Sequence variants of a minibinder against mycothiol acetyltransferase

The target was mycothiol acetyltransferase from Rhodobacterales.

Target sequence: MKNSVDPNAIVTRSAARSDVEQILSMVQALAHHHGDIPNVSTKSLERDIFGETPWIYALVAEVDGIAVGYAALCPMIKLEVGERGIDMHHLFVEAEFRGSGIGRRLINASIAKARELYCASMTVGTHPDNANAQAVYLACGFEQRHSLTPRFRIYL

Starting binder sequence: GSSSYAYAYFSNDDDSDADIVYMYSFIIESGNIRALEIALGYLEKQEREGKLTDLERYYMNRIKDKLAELR

Backbone model:
Amino acid sequence: MKNSVDPNAIVTRSAARSDVEQILSMVQALAHHHGDIPNVSTKSLERDIFGETPWIYALVAEVDGIAVGYAALCPMIKLEVGERGIDMHHLFVEAEFRGSGIGRRLINASIAKARELYCASMTVGTHPDNANAQAVYLACGFEQRHSLTPRFRIYL
Amino acid sequence: GSSSYAYAYFSNDDDSDADIVYMYSFIIESGNIRALEIALGYLEKQEREGKLTDLERYYMNRIKDKLAELR
Repeated sequence: MKNSVDPNAIVTRSAARSDVEQILSMVQALAHHHGDIPNVSTKSLERDIFGETPWIYALVAEVDGIAVGYAALCPMIKLEVGERGIDMHHLFVEAEFRGSGIGRRLINASIAKARELYCASMTVGTHPDNANAQAVYLACGFEQRHSLTPRFRIYL
Repeated sequence: GSSSYAYAYFSNDDDSDADIVYMYSFIIESGNIRALEIALGYLEKQEREGKLTDLERYYMNRIKDKLAELR
């Protein structure tokens, strides 16, 4: 059985510049879990989280001062109705710290961040074969959406 | 696969007993019928494939009981 984490030792907060190396490590771990080859760097994270024109919001969960999980949120817009949205692009907790509610704390902190930004909605995706993640997101209050709209890509 | 999915918090193949306990307990506590149906479907698939553990069977039965209560 995994070690029990004292709930009072868990802190969720916005990422700070001092977290960049640990966030890099966790993004690489997530990419490895997915079978992807990561190309993220401290430079890209500093640009996209802390730069003049940030591209994501990042939250961390820490235990005893050590970041053990993160959420990366990507702003979205429904221009025709003037509504902000945000997508939880990544949600990750170190394997040793799973099963202690840290992931749910990060989800709740992400929702709170979205409200602070005046978002009308938040989305999250998961692999279609990951039934357990689907059930957890439903239990958190997300609704399943069905979209078959074709999407096209060009490389720049 | 899309890199925009948020996966690594949950894994079907590598979940520890503590992960399973926390996850299914939360799903059951939520009372969300659709969440319960999806979790049950996964567990029933595991049973058909001969992969269902004793802990998973315990939660499969608890999910069935919860669904019966809610329906």

All structures and outcomes described here were computed, and none was measured in an experiment.

1. With N12->D installed, the design was predicted to bind about as well as the starting sequence, which remained the baseline. The binder's loop residue N12 had hydrogen-bonded to target N132, whereas aspartate found no lasting partner. That bond appeared to be dispensable.

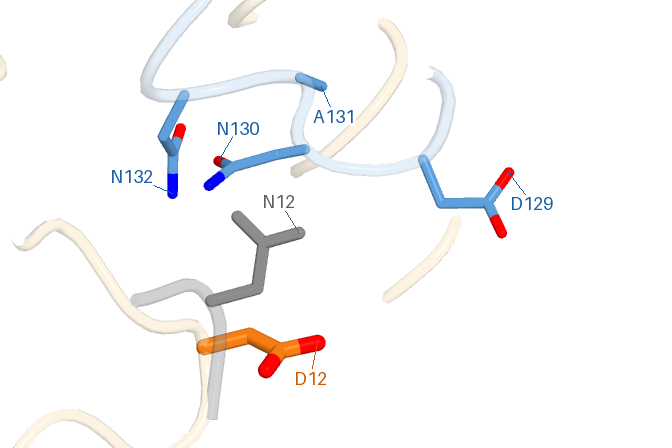
N12->D beside target N130, A131 and N132, with the old side chain in gray, the new one in orange and target residues in blue. Only one of the repeated predictions is pictured each time, with dashes for its possible hydrogen bonds; the text goes by what most predictions agree on, which may be fewer bonds.

2. In the variant combining N12->H, N32->L and Y42->N, predicted recognition of the target was far poorer. In the baseline, binder N12 had hydrogen-bonded to target N132, binder N32 to the backbone of target L138, and binder Y42 had rested against target A131 and N132. The variant could not be placed reliably on the target, so its contacts were unknown, and no single edit could be blamed.

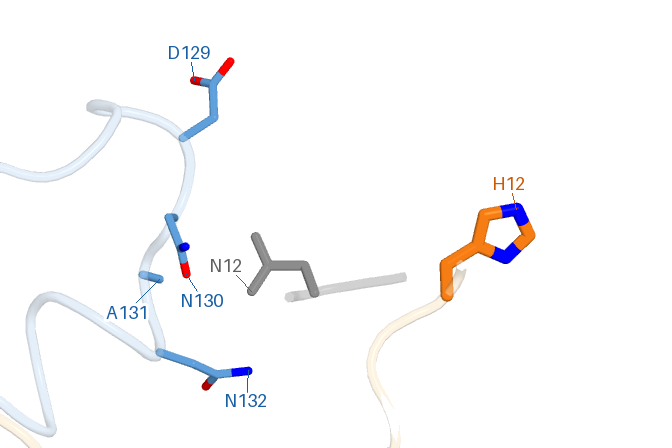
N12->H near target D129 through N132, with the variant laid onto the baseline's pose.

3. The modelled interaction of the I38->M variant kept the strength of the baseline. In the binder's second helix, isoleucine had touched target A131 and Q134. Methionine kept both and reached A135 too, without evident benefit, so isoleucine stayed.

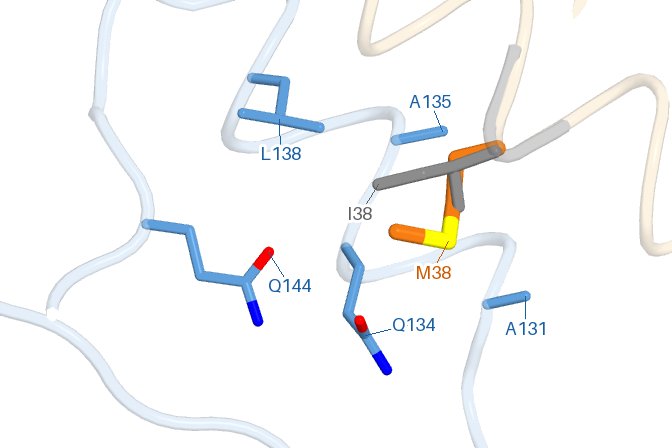
I38->M with target A131, Q134, A135 and L138.

4. For F10->W, predicted binding was flat. The larger ring in the binder's loop retained target V136 and added G103, but neighboring binder Y9 lost target V93 and G103. One contact may simply have been traded for others, and the edit was left behind.

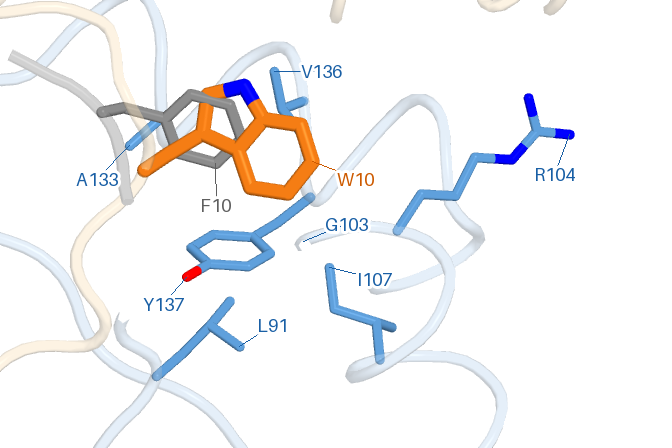
F10->W among target residues including L91, G103 and V136.

5. With Y22->E installed, the design was predicted to be a superior binder. Tyrosine, in the binder's first helix, had lain against target G99 and G101 and hydrogen-bonded to R104. Glutamate instead hydrogen-bonded to the backbone of target G99, S100 and G101. Glycine-rich loops often offer backbone NH groups that suit a carboxylate, a plausible reason for the gain. This variant became the baseline.

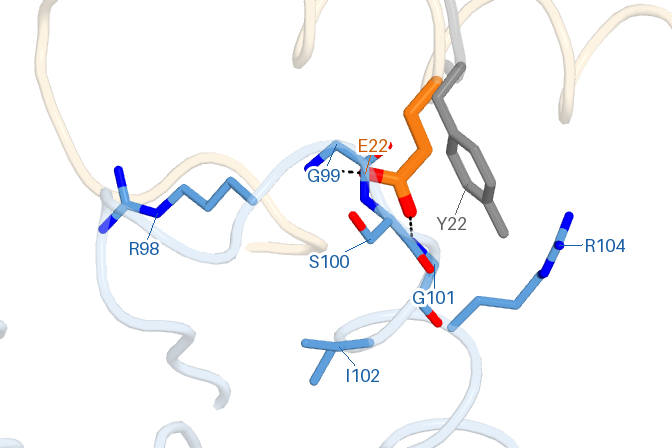
Y22->E beside target G99, S100, G101 and R104.

6. In the S11->F variant, computed recognition was intact but no better. Serine in the binder's loop had only grazed target H33, while phenylalanine settled against target V136. Nearby contacts shifted: binder Y9 gained target L30 and H33, but binder A6 lost a backbone hydrogen bond to target G125. Gains and losses may have cancelled, and the baseline stood.

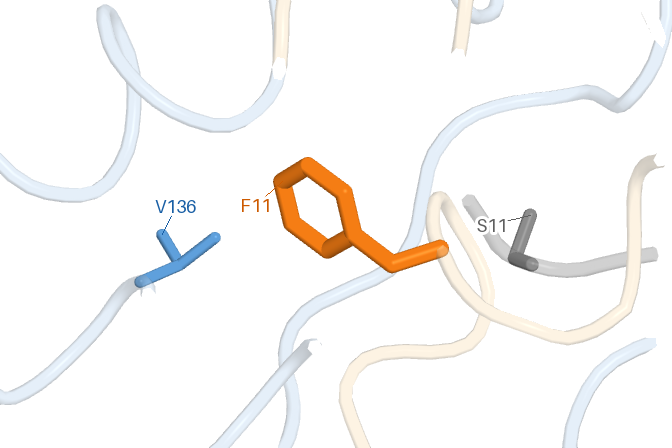
S11->F and target V136, with the old binder laid onto the new pose.

7. The variant carrying F10->G, D19->E and I38->V gained predicted binding strength over the baseline. Binder F10 had no persistent contact in that baseline, whereas glycine made a backbone hydrogen bond to target N130. Binder E19 leaned on target R98 as aspartate had, and V38 added target A135 and L138 to isoleucine's contact with A131. Backbone hydrogen bonds also appeared from binder Y7 to target L91 and from binder Y9 to target N130. Glycine's flexibility may have helped the loop settle, but no variant isolated any of these edits. All three were carried into the new baseline.

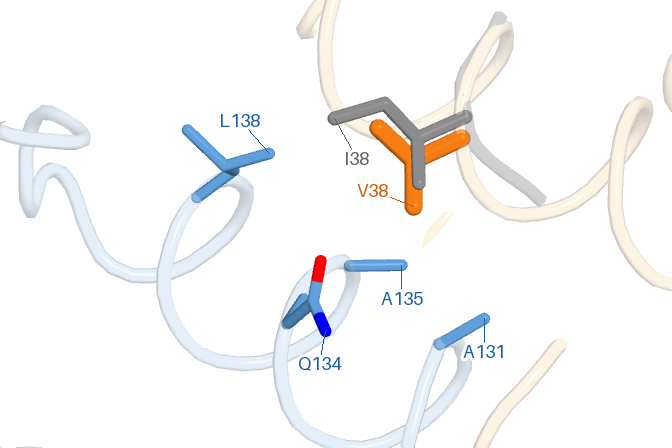
I38->V with target A131, Q134, A135 and L138.

8. With Y42->E installed, the design was expected to be an equivalent binder. Tyrosine in the second helix had covered target A131 and N132. Glutamate kept only A131, and binder Y24 lost its hydrogen bond to target N132. These N132 contacts seemed to matter little, and the baseline was unchanged.

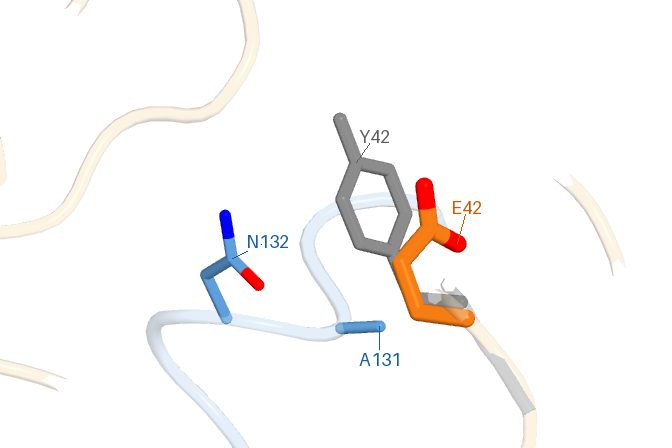
Y42->E beside target A131 and N132.

9. In the A6->Y, Y9->M and A39->V variant, predicted recognition held steady. Binder position 6 exchanged target L91 for H34, H89 and H90. Methionine at position 9 touched target H33, giving up tyrosine's contacts with N130, A133 and V136, and binder Y7 lost target L30 and H33. Position 39, in the second helix, only skimmed the target with either residue. The rearrangement brought no net advantage and was not kept.

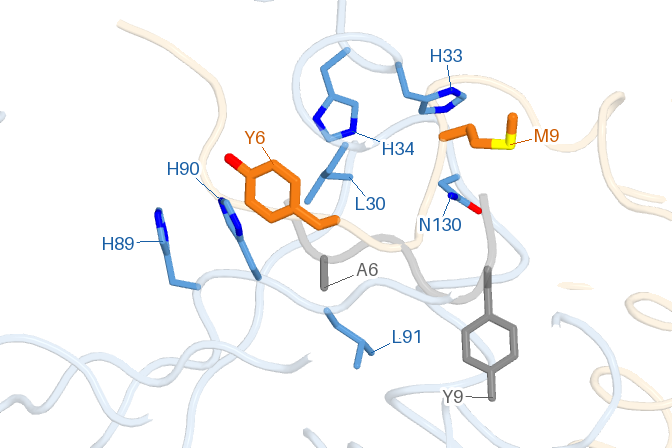
A6->Y and Y9->M with target H33, H34, H89, H90, L91 and N130.

10. The modelled interaction of the A6->E, Y7->R and Y9->L variant matched the baseline in strength. Binder E6 added a backbone hydrogen bond to target H34. Leucine at position 9 lost the bond to target N130 but nestled among L91, G103, I107, V136 and Y137. Binder R7 paired its backbone with target V93 as well as L91, yet brought a positive charge close to target R98. That repulsion may have offset the new contacts, and none of the edits was retained.

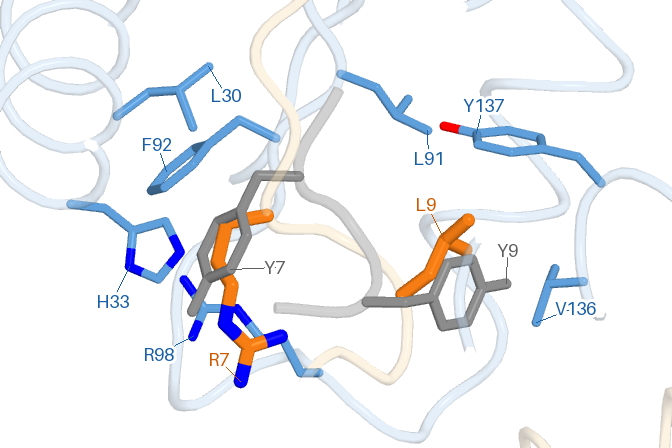
Y7->R and Y9->L with target H33, L91, F92, R98, V136 and Y137.

11. The prediction for I27->V was level binding. The shorter side chain in the first helix still met target A135 but no longer reached V136. Binder M23 and F26 also covered target V136 in the baseline, which might explain the tolerance. Isoleucine stayed.

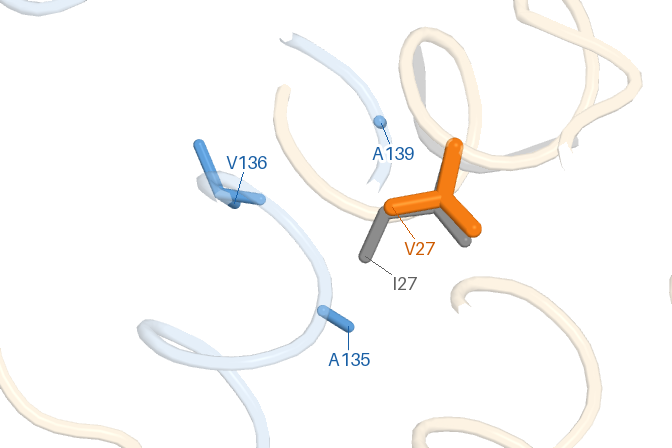
I27->V with target A135, V136 and A139.

12. With Q46->R installed, the design was computed to be a comparable binder. Neither side chain at this second-helix position engaged the target consistently, which fitted the neutral result. The baseline kept glutamine.

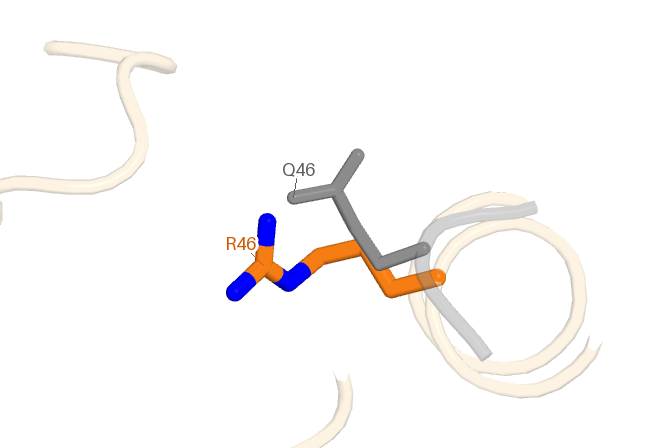
Q46->R, with no target residue near enough to be drawn.

13. In the D15->A variant, predicted recognition was essentially unchanged. Aspartate in the binder's loop had merely brushed target N132, and alanine made no lasting contact. There was apparently little to lose or gain, and the edit was not adopted.

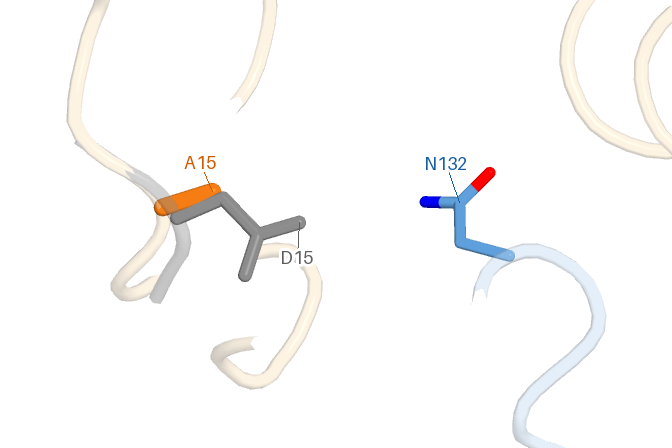
D15->A with target N132.

14. The variant with Y7->Q, N12->Y and F26->N lost a great deal of predicted binding strength against the baseline. Binder Y7 had sat among target L30, H33, F92 and R98, hydrogen-bonding to H33 and R98; glutamine kept only the backbone pairing with target L91. Binder Y12 lost asparagine's bond to target N132. Binder F26 had covered target R104, V136, A139 and C140, of which asparagine reached only R104, and the salt bridge from binder E22 to target R104 also disappeared. A new salt bridge from binder E19 to target K2 evidently did not compensate. Since N12->D had been tolerated, losing the two aromatic rings was a plausible cause, though the edits were not separated. The variant was set aside.

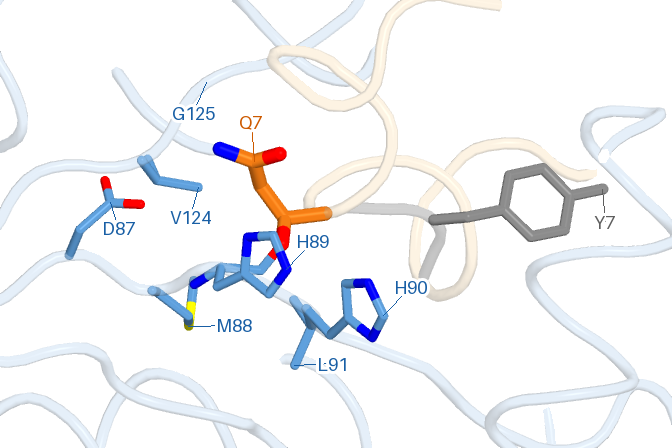
Y7->Q near target H89, H90, L91 and G125, with the old binder laid onto the new pose.

15. For A6->N, Y7->V and A18->T together, computed binding was flat. Binder N6 traded contact with target L91 for a hydrogen bond to Y137, and T18 in the first helix sat more firmly against target G99 than alanine had. Binder V7 still touched target L30, H33 and F92, with backbone hydrogen bonds to L91 and R98. A smaller nonpolar residue thus seemed able to replace the ring, at least alongside these other edits. The baseline stood.

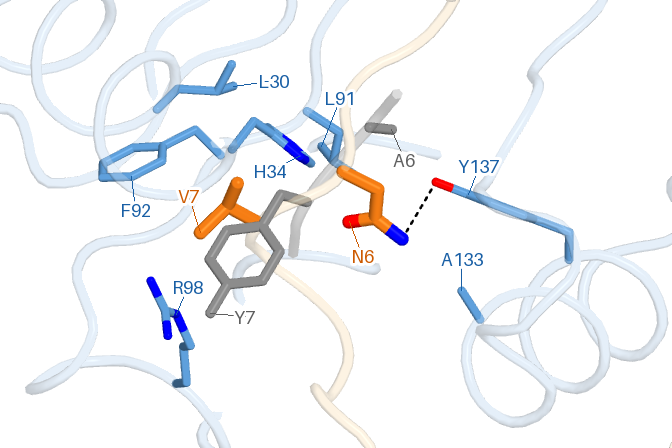
Y7->V and A6->N with target L30, L91, F92, R98 and Y137.

16. With S4->Q installed, the design was predicted to be an equivalent binder. Serine near the binder's N-terminus had rested on target H89, while glutamine only grazed H89 and G125. Binder Y9 exchanged target N130 and A133 for R104, and binder E19 gained a salt bridge to target K2. The shifts appeared to balance, and serine was retained.

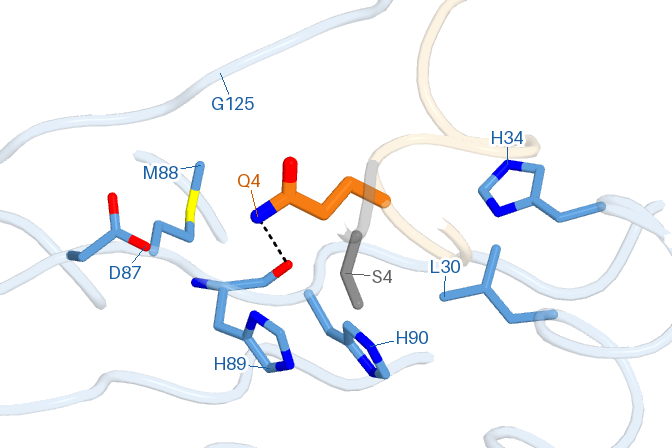
S4->Q near target H34, H89, H90 and G125, with the old binder laid onto the new pose.

The best design overall was variant 7, which carried F10->G, D19->E, Y22->E and I38->V and was predicted to bind far better than the start.

Final binder sequence: GSSSYAYAYGSNDDDSDAEIVEMYSFIIESGNIRALEVALGYLEKQEREGKLTDLERYYMNRIKDKLAELR

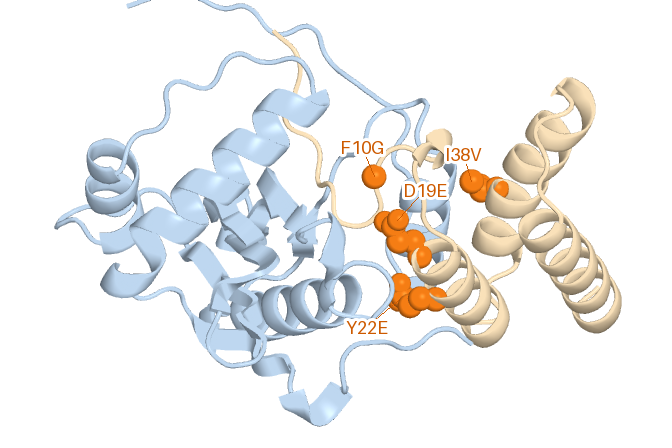
The final complex, with the target in pale blue, the binder in pale orange and side chains that differ from the start as orange spheres.

The predictions favored a binder whose loop paired its backbone with target L91 through positions 7 and 8, and with target N130 through positions 9 and 10. Binder position 7 seemed to suit a side chain able to lie against target H33 and F92, as tyrosine, valine and arginine all did. The clearest single preference was for glutamate at binder position 22, beside the target's glycine-rich loop, where in the final model it formed a salt bridge with target R104. Binder G10, E19 and V38 were favored as a set.

The favored helices presented nonpolar side chains, binder M23, F26, I27, A35 and V38, to the target helix spanning A131 to C140. Extra bulk at binder positions 10, 11 or 38 brought no predicted gain. The combinations to avoid were those that put polar residues in place of binder Y7 and F26, or replaced N32 and Y42 together; both also placed a ring at position 12, whose share in the losses remained unknown.